A lecture on binder mutants against a DUF4177 domain

The target is a DUF4177 domain-containing protein from Actinomycetes.

Target sequence: MAEYETHQLQLPRTVSRRVVRQLLVDRAERGGWELLRVRVHPDGRRVVTLRRRIIRVTKTMPPTGAWASAL

Starting design, an antibody Fv with each chain numbered straight through from its first residue: VH: QVQLVQSGAEVRKPGASVTVSCKTSGYTFTDNLMVWVRQAPGQGLEWMGVINLETGYPYFAQKFKGRVTLTRDTSTSTVFMELSSLRSDDTAIYYCARNDDDDDSPDEDDGWEFWGQGTLVTVSS VL: DIVMTQSPLSLPVTPGEAASISCRSSQSLELIDDFYLLDWYLQKPGQSPQLLIYLARKRATGVPHRFSGSGSGTEFTLKISRVEAEDVGVYYCMQNDDDITFGQGTKVEIK

Modelled complex:
Amino acid sequence: MAEYETHQLQLPRTVSRRVVRQLLVDRAERGGWELLRVRVHPDGRRVVTLRRRIIRVTKTMPPTGAWASAL
Amino acid sequence: QVQLVQSGAEVRKPGASVTVSCKTSGYTFTDNLMVWVRQAPGQGLEWMGVINLETGYPYFAQKFKGRVTLTRDTSTSTVFMELSSLRSDDTAIYYCARNDDDDDSPDEDDGWEFWGQGTLVTVSS
Amino acid sequence: DIVMTQSPLSLPVTPGEAASISCRSSQSLELIDDFYLLDWYLQKPGQSPQLLIYLARKRATGVPHRFSGSGSGTEFTLKISRVEAEDVGVYYCMQNDDDITFGQGTKVEIK
Repeated sequence: MAEYETHQLQLPRTVSRRVVRQLLVDRAERGGWELLRVRVHPDGRRVVTLRRRIIRVTKTMPPTGAWASAL
Repeated sequence: QVQLVQSGAEVRKPGASVTVSCKTSGYTFTDNLMVWVRQAPGQGLEWMGVINLETGYPYFAQKFKGRVTLTRDTSTSTVFMELSSLRSDDTAIYYCARNDDDDDSPDEDDGWEFWGQGTLVTVSS
Repeated sequence: DIVMTQSPLSLPVTPGEAASISCRSSQSLELIDDFYLLDWYLQKPGQSPQLLIYLARKRATGVPHRFSGSGSGTEFTLKISRVEAEDVGVYYCMQNDDDITFGQGTKVEIK
């Protein structure tokens, strides 16, 4: 079974989509994080959920899936 | 080449309102933010608010909530900052500033790269 | 509000000297490991502010390599390796992690 850890970040309304993209590139390069979800609140704040696979030496499972998120 | 051109200097009495416009050129409103910052004579920079140019949704610094309004007119590429119930300590240079929205360059600048020339608003009795 | 405190507030320098300006935040600006929403701006006399450094360490387009940014947590530094006459002005740090707040500014002058 593949296990994942997640991390959530709230980005303020003063932060552009370009900064969000830079964050995602940085996290993918530094820790193998991948985007799970971006939620845009009615007030314009973004909540970004990242995940990465926990690697086990003795057993591995296929990833449970992924899909494209909005934005 | 993003450019921000602000309206001219204004003089007002206490209790009045003022509107400063900021016309932006060069780029589309996609994924762009505009902030408003003021600077009283001899003082530092003070953030007032931000508007999302794509959606028109504004967000204001707590100090200015209830007195500041940010609106945009997409047909003229112009943002309007209105400050009401003016006091003498609202005398300042008011700036608009934008981020860079060029998605073709992955390491392009993400700060407030483009600034208007500033608009002096003087509030005196 | 996150308070940004700069030091020194006044920094007279001789051309060719290095200069260092520090900025301290009242709380950590770490959004996630080693990622900070902190900028540095220069306002030359009679001009609008101009972006120097963003994301704590990245030099903006057209900014000379003598400018560099560093820091983590609550402590950030702008360094100018060799000050030139055109570097005169007021330097501001700015955080964008919780609303936007500026430091009070550091006036750099040629002595």

Nothing here was measured in a laboratory: the structures, and every verdict on binding, come from computation alone.

1. Say whether heavy D31→Q + light F35→V hurts or helps the antibody's binding to the target. In the baseline, heavy D31 lies against target R17 and forms a salt bridge with it, while light F35 covers target Q22, L23 and D26.
Prediction: Hurts. Heavy Q31 keeps only a hydrogen bond from its backbone to R17, and light V35 reaches L23 alone. Heavy L33 and W47 also lose packing around target V15, S16 and T14. A likely reason is size: valine covers less of the target than phenylalanine does, though the pair cannot separate this from the lost charge at 31. The baseline stays as it was.

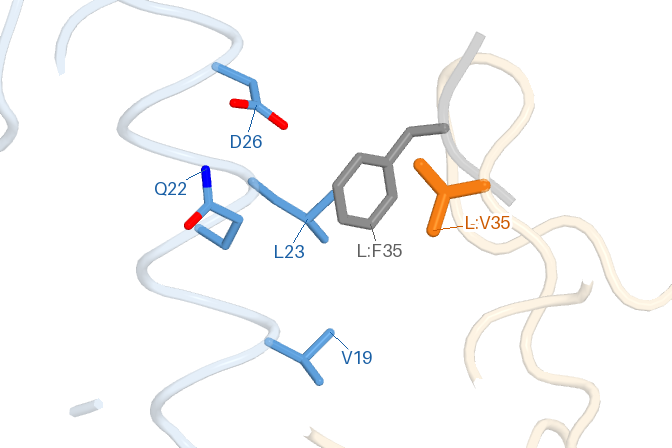
Light F35→V beside target V19, Q22, L23 and D26, with the old side chain in gray, the new one in orange and the target's residues in blue. In every panel, a dashed line is a polar contact in that particular model; the text follows the consensus of the predictions, so the two can differ.

2. If you tried heavy P106→L + light I32→V in the antibody, what outcome for binding would you anticipate? Heavy P106 only grazes target R18. Light I32 rests on target H7, L9 and R27.
Prediction: An improvement. Heavy L106 finds no lasting contact, and light V32 keeps L9 and R27 but gives up H7, so the new side chains do not explain the gain. Elsewhere, heavy D31 now bridges to target R46, while heavy D110 loses its salt bridge with R18. Light R57 also no longer sits close to target R30, and easing that clash of like charges may contribute. Both mutations enter the baseline.

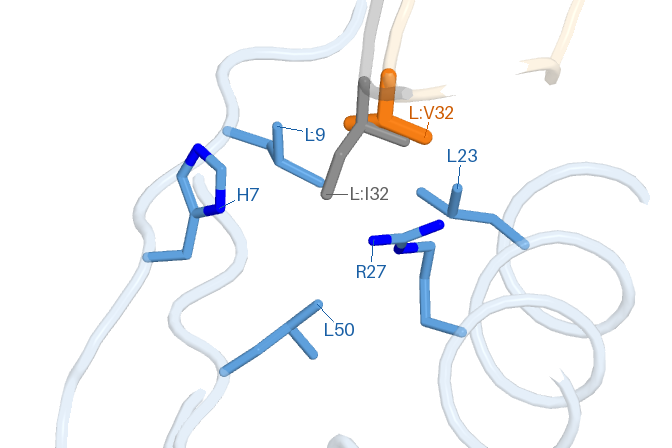
Light I32→V beside target H7, L9, L23, R27 and L50.

3. If we introduce heavy N32→D + light D97→L, should we expect the antibody to improve? Heavy N32 has no lasting contact with the target, and light D97 makes only slight contact with target P12.
Prediction: Yes, improvement expected. Heavy D32 now lies against target S16, and its side chain hydrogen-bonds to the backbone of R17. Light L97 touches P12 as lightly as before. Heavy Y59 gains T14 and heavy N99 gains R18, though heavy D31 loses its bridge to R46. One plausible reason is that an acid suits the positive charge around R17, but the pair does not isolate it. Both mutations join the baseline.

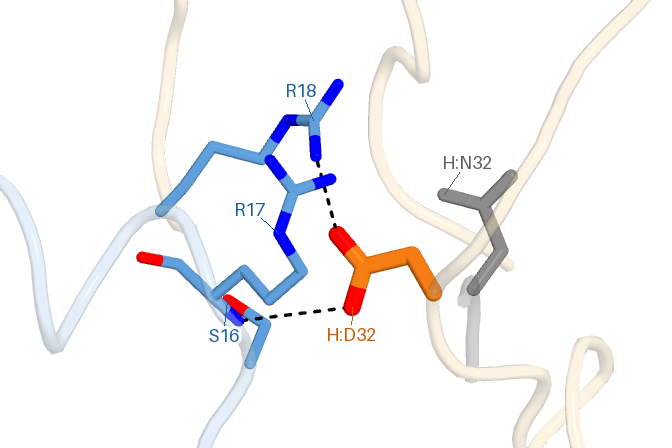
Heavy N32→D beside target S16, R17 and R18.

4. Is the heavy D100→S + heavy D109→N + light L31→N mutant worse at binding than the baseline? Heavy D100 offers a backbone hydrogen bond to target R18, heavy D109 scarcely meets R18, and light L31 packs between target L11 and L23.
Prediction: Yes, and by a wide margin. Heavy S100 keeps the backbone bond and adds another hydrogen bond to R18, while heavy N109 is as marginal as its predecessor. Light N31 loses L23 altogether and only brushes L9, Q10 and L11. The likeliest weak point is there, since asparagine is polar and its neighbors are largely greasy, but three mutations came together. The baseline is unchanged.

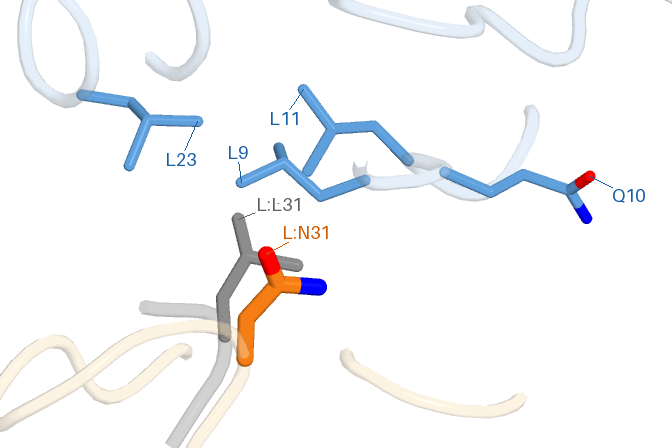
Light L31→N beside target L9, Q10, L11 and L23.

5. Is the heavy D110→P + light I100→R mutant a weaker or stronger partner for the target? Heavy D110 lies along target R18, V19 and Q22, and light I100 packs on target T14.
Prediction: Apparently neither. Heavy P110 holds on to R18 only. Light R100 still packs on T14 and adds a side-chain hydrogen bond to that residue's backbone. Heavy L33 picks up V15, while light K58 loses its hydrogen bond to Q22. Small gains and losses may simply cancel. The baseline carries on without these mutations.

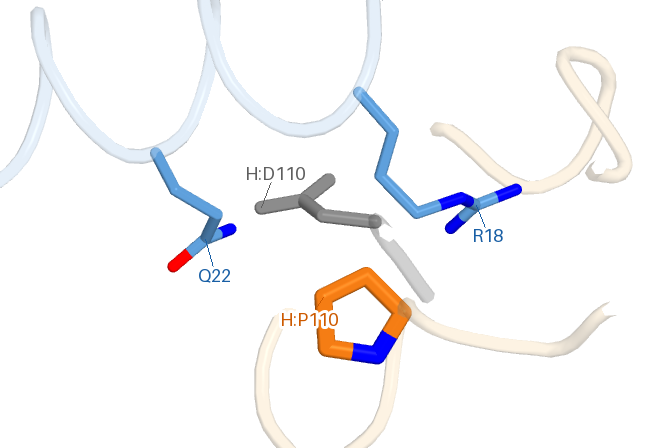
Heavy D110→P beside target R18 and Q22, with the old binder laid onto the new pose.

6. Say whether heavy D100→M + heavy D110→H + light L37→M hurts or helps binding. Heavy D100 gives its backbone hydrogen bond to target R18, heavy D110 covers R18, V19 and Q22, and light L37 lightly touches target V15 and V19.
Prediction: Hurts. Heavy M100 loses the hydrogen bond and merely grazes R18, and heavy H110 lets go of Q22. Light M37 actually packs better on both valines, and heavy D101 gains a salt bridge with target R21. Those gains evidently do not compensate in the model. Removing the acid at heavy 100, so close to an arginine, may be part of the cost. The baseline stands.

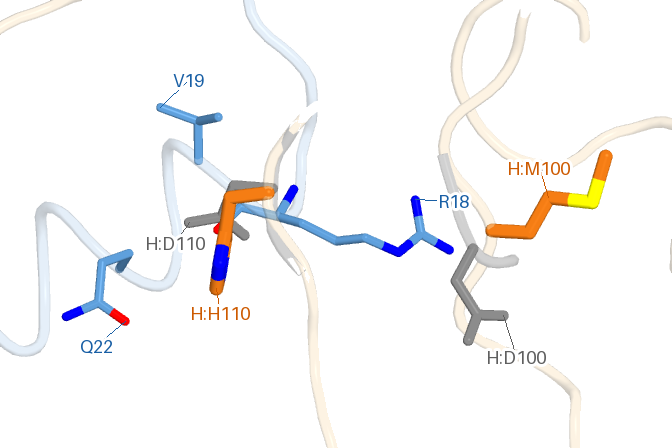
Heavy D110→H and heavy D100→M beside target R18, V19 and Q22.

7. If you tried light L31→P + light V32→I, what outcome for binding would you anticipate? Light L31 packs on target L11 and L23, and light V32 on L9 and R27.
Prediction: A decline, and a steep one. Light P31 has no lasting contact, and light I32 moves over to L11 and P12. The neighboring light D33 trades its backbone hydrogen bonds to R27 and R30 for a salt bridge with R27. Isoleucine at 32 was already present in the starting design, so the loss of leucine's greasy cover at 31 is the more natural suspect, though not a proven one. Neither mutation is kept.

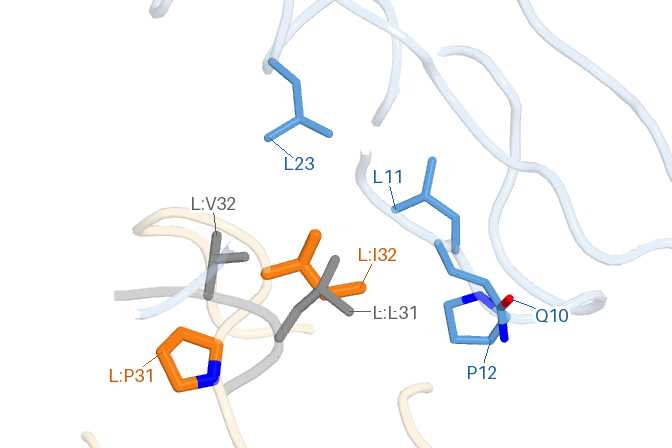
Light V32→I and light L31→P beside target Q10, L11, P12 and L23, with the old binder laid onto the new pose.

8. If we introduce light L37→E + light N96→Y, should we expect the antibody to improve? Light L37 sits loosely by target V15 and V19. Light N96 is busier: its side chain hydrogen-bonds to both the side chain and the backbone of target T14, and packs there too.
Prediction: No, expect a large decline. The model offers no trustworthy placement for this mutant, so there are no new contacts to read. Putting a charged glutamate beside two valines is one plausible fault, and giving up asparagine at 96 is another. The baseline does not change.

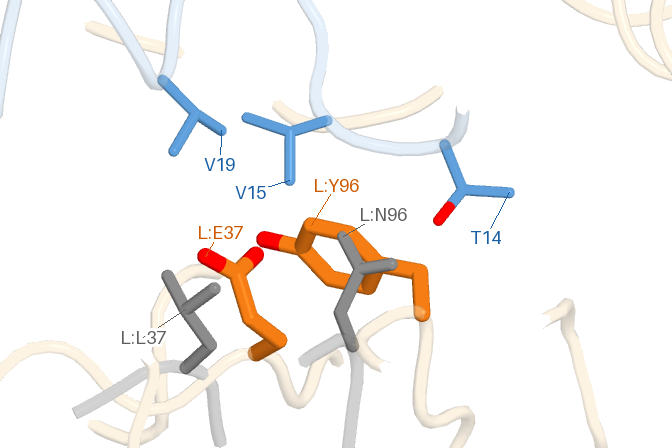
Light N96→Y and light L37→E beside target T14, V15 and V19.

9. Is the heavy D32→N + heavy D110→N mutant worse at binding than the baseline? Heavy D32 packs on target S16 and hydrogen-bonds through its side chain to the backbone of R17. Heavy D110 covers R18, V19 and Q22.
Prediction: No, they're comparable. Heavy N32 loses its lasting contacts, while heavy N110 stays on R18 and V19 and gains a side-chain hydrogen bond to the backbone of V19. Heavy D31 drops its salt bridge with R17 just as heavy E54 forms one. That exchange of one acid for another may help explain the level result. The baseline keeps both aspartates.

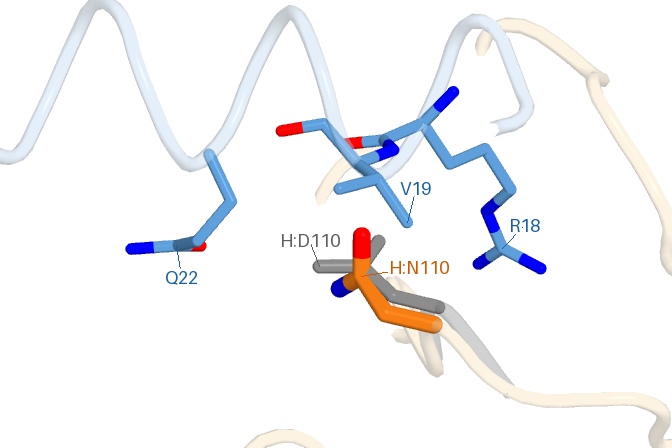
Heavy D110→N beside target R18, V19 and Q22.

10. Is the heavy Y57→L + light F35→S + light N96→V mutant a weaker or stronger partner? Heavy Y57 packs on target D43, light F35 on Q22, L23 and D26, and light N96 holds T14 by packing and hydrogen bonds.
Prediction: Weaker, it appears, and far weaker. Again the model cannot place the complex reliably, so the new contacts stay unknown. Serine is much smaller than phenylalanine, and valine's side chain cannot hydrogen-bond to T14, so either change could do harm. The trial does not say which matters most. The baseline remains.

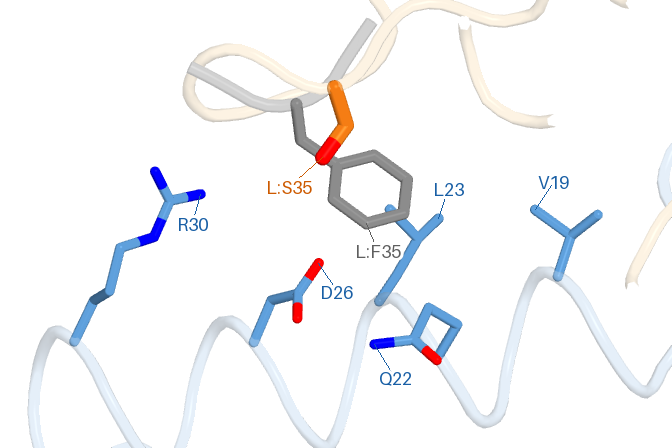
Light F35→S beside target V19, Q22, L23, D26 and R30.

11. Say whether heavy D101→Y + heavy D103→W + light L37→Y hurts or helps. Both heavy aspartates make only slight contact with target R18, and light L37 is equally light on V15 and V19.
Prediction: Hurts, severely. No dependable pose emerges, so the contacts cannot show how. A reasonable inference is that two negative charges facing an arginine-rich surface have been swapped for bulky neutral rings. The change at light 37 might share the blame. All three mutations are dropped.

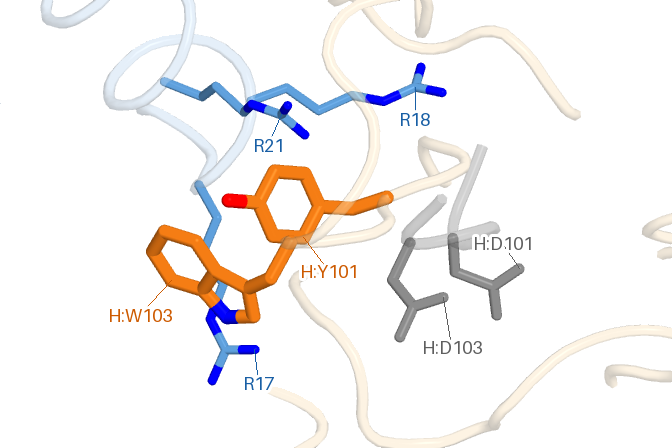
Heavy D101→Y and heavy D103→W beside target R17, R18 and R21.

12. If you tried heavy Y59→V + heavy D101→S + light N96→S, what outcome would you anticipate? Heavy Y59 packs on target R13 and T14, heavy D101 barely meets R18, and light N96 grips T14 through its side chain.
Prediction: A decline. Heavy V59 keeps R13 but loses T14, and heavy S101 is as marginal as the aspartate was. Light S96 is left with one backbone hydrogen bond to T14. New salt bridges from heavy E54 to R17 and heavy D103 to R21 do not rescue the mutant. Serine's shorter side chain may be unable to replace asparagine's hold on T14. The baseline is kept.

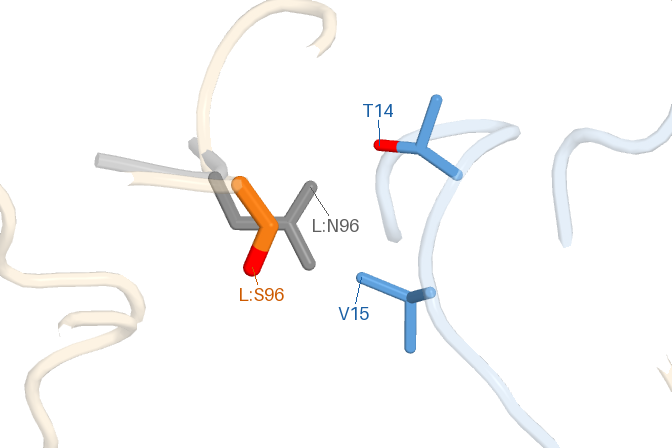
Light N96→S beside target T14 and V15.

13. If we introduce heavy N52→F + heavy N99→D + light A56→V, should we expect the antibody to improve? Heavy N52 and light A56 have no lasting contact with the target, while heavy N99 packs on R18.
Prediction: Yes, improvement expected. Heavy F52 now packs on target V40. Heavy D99 forms a salt bridge with R18, hydrogen-bonds to S16 and packs on both. Light V56 still touches nothing for long. Heavy D32 also gains a salt bridge with R46, although heavy D100 loses its backbone bond to R18. The new acid opposite R18 is a likely contributor, perhaps alongside the aromatic ring at 52. All three mutations enter the baseline.

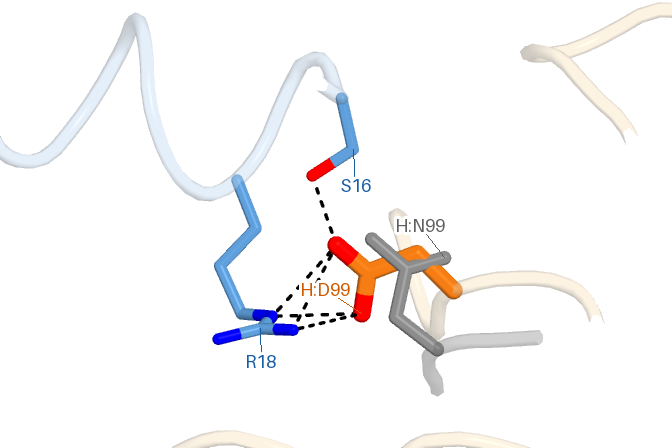
Heavy N99→D beside target S16 and R18.

14. Is the heavy L33→M + heavy D101→N mutant worse than the baseline? Heavy L33 packs on target T14. Heavy D101 now packs on R17 and forms salt bridges with R17 and R21.
Prediction: No, they're comparable. Heavy M33 keeps T14 and adds S16. Heavy N101 still packs on R17 but, being neutral, loses both salt bridges. Heavy W47 and Y59 slip off T14, while light L55 gains V19. Methionine resembles leucine in size and greasiness, which may be why position 33 takes the change calmly. The baseline is left alone.

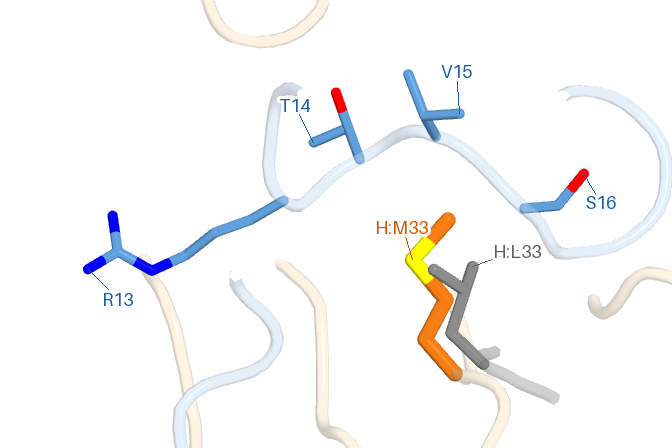
Heavy L33→M beside target R13, T14, V15 and S16.

15. Is the heavy F52→L + light Y54→D + light L97→Y mutant a weaker or stronger partner? Heavy F52 packs on target V40, light Y54 on R18, and light L97 just touches P12.
Prediction: Weaker, it appears. Heavy L52 leaves V40 and only grazes P42 and G44. Light D54 loses its lasting contact, acid though it is, and light Y97 does no more at P12 than leucine did. Leucine lacks phenylalanine's broad aromatic ring, which may explain the lost cover over V40. The baseline holds.

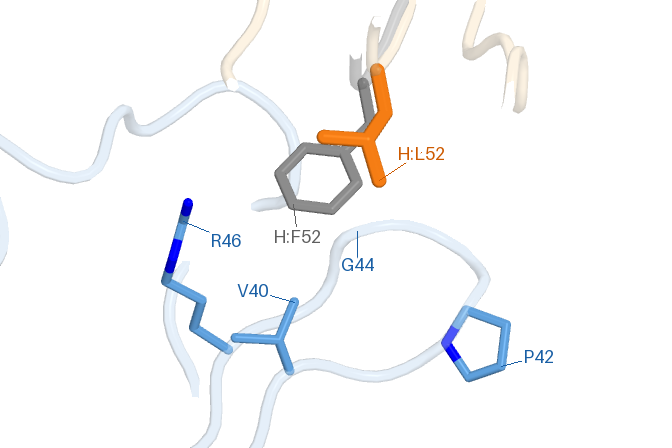
Heavy F52→L beside target V40, P42, G44 and R46.

16. Say whether heavy T55→S + light F35→V + light K58→N hurts or helps. Heavy T55 scarcely touches target P42, light F35 packs on Q22, L23 and D26, and light K58 both packs on and hydrogen-bonds to Q22.
Prediction: Hurts, by a large margin. Heavy S55 changes little at P42. Light V35 again reaches only L23, and light N58 packs on Q22 without the hydrogen bond. Heavy D32 also loses S16 and its bridge to R46. The smaller side chain at light 35 is a plausible culprit, but not an isolated one. None of the three is carried forward.

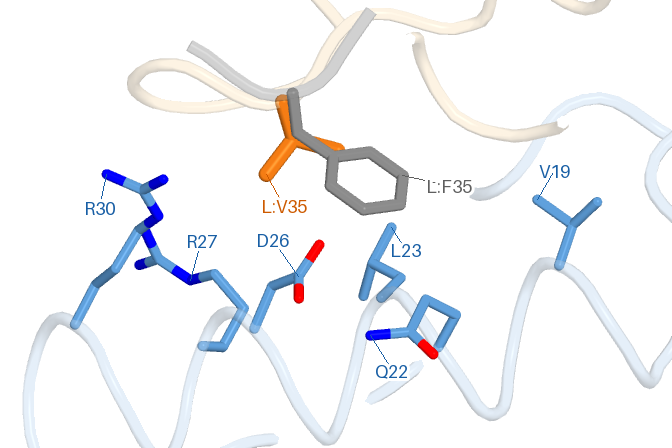
Light F35→V beside target V19, Q22, L23, D26, R27 and R30.

17. If you tried heavy F52→L + light D33→F, what outcome would you anticipate? Heavy F52 packs on target V40. Light D33 forms a salt bridge with R27 and a backbone hydrogen bond to R30.
Prediction: A decline. Heavy L52 only brushes G44. Light F33 makes backbone hydrogen bonds to both R27 and R30, but the salt bridge is gone, since phenylalanine carries no charge to offer R27. Light Y54 loses R18 as well, while heavy D110 gains R18 and V19. The two mutations cannot be told apart here. The baseline is unchanged.

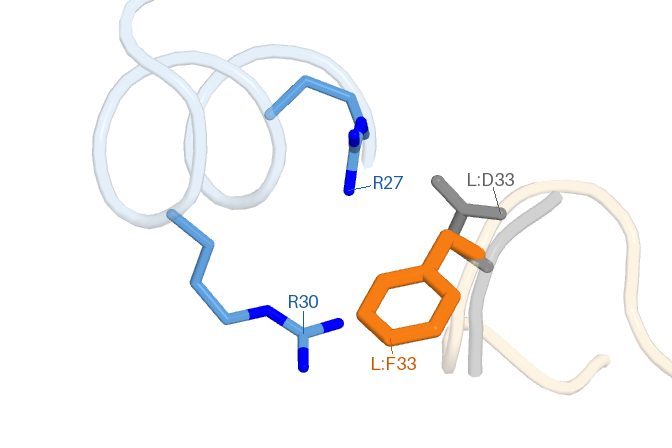
Light D33→F beside target R27 and R30.

The overall best is therefore the mutant from question 13. It carries heavy N32→D, N52→F, N99→D and P106→L, with light I32→V, A56→V and D97→L, and it is predicted to bind far better than the starting design.

Final design: VH: QVQLVQSGAEVRKPGASVTVSCKTSGYTFTDDLMVWVRQAPGQGLEWMGVIFLETGYPYFAQKFKGRVTLTRDTSTSTVFMELSSLRSDDTAIYYCARDDDDDDSLDEDDGWEFWGQGTLVTVSS VL: DIVMTQSPLSLPVTPGEAASISCRSSQSLELVDDFYLLDWYLQKPGQSPQLLIYLVRKRATGVPHRFSGSGSGTEFTLKISRVEAEDVGVYYCMQNLDDITFGQGTKVEIK

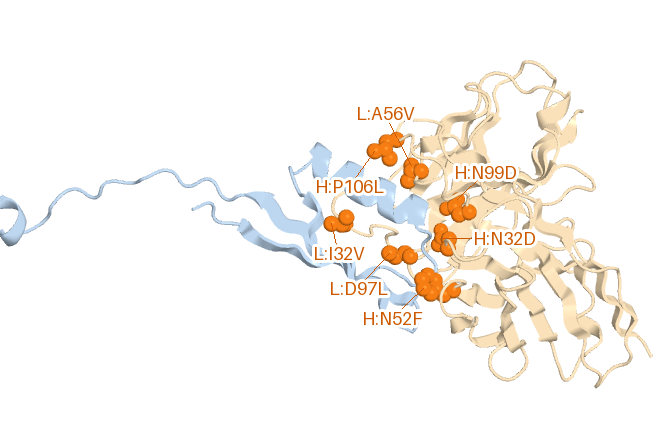
The whole final complex, with the target in pale blue, the binder in pale orange and the side chains that differ from the start as orange spheres.

So what does this target want from a binder? The predictions favor three things, all with the caution that every mutant combined at least two mutations.

First, acids opposite the arginines. Heavy D99 faces R18, heavy D101 faces R17 and R21, heavy D32 faces R17 and R46, and light D33 faces R27. Not every acid is essential: asparagine at heavy 32, 101 or 110 appears in mutants that merely hold level. Avoid stripping out several at once, or putting bulky neutral rings at heavy 101 and 103.

Second, greasy cover for the patch around L9, L11 and L23. Light 31 favors leucine, light 32 accepts valine or isoleucine, and light 35 favors phenylalanine. Small or polar replacements at 31 and 35 appear only in declining mutants. Across the interface, heavy 52 favors an aromatic ring over V40, and leucine there twice accompanies a decline.

Third, a side chain that can hydrogen-bond to T14. Light N96 does this, and tyrosine, valine and serine all appear in weaker mutants. Nearby, heavy 33 tolerates methionine and light 100 tolerates arginine. Light 37 is less clear: methionine, glutamate and tyrosine all accompany declines, but none was tried alone.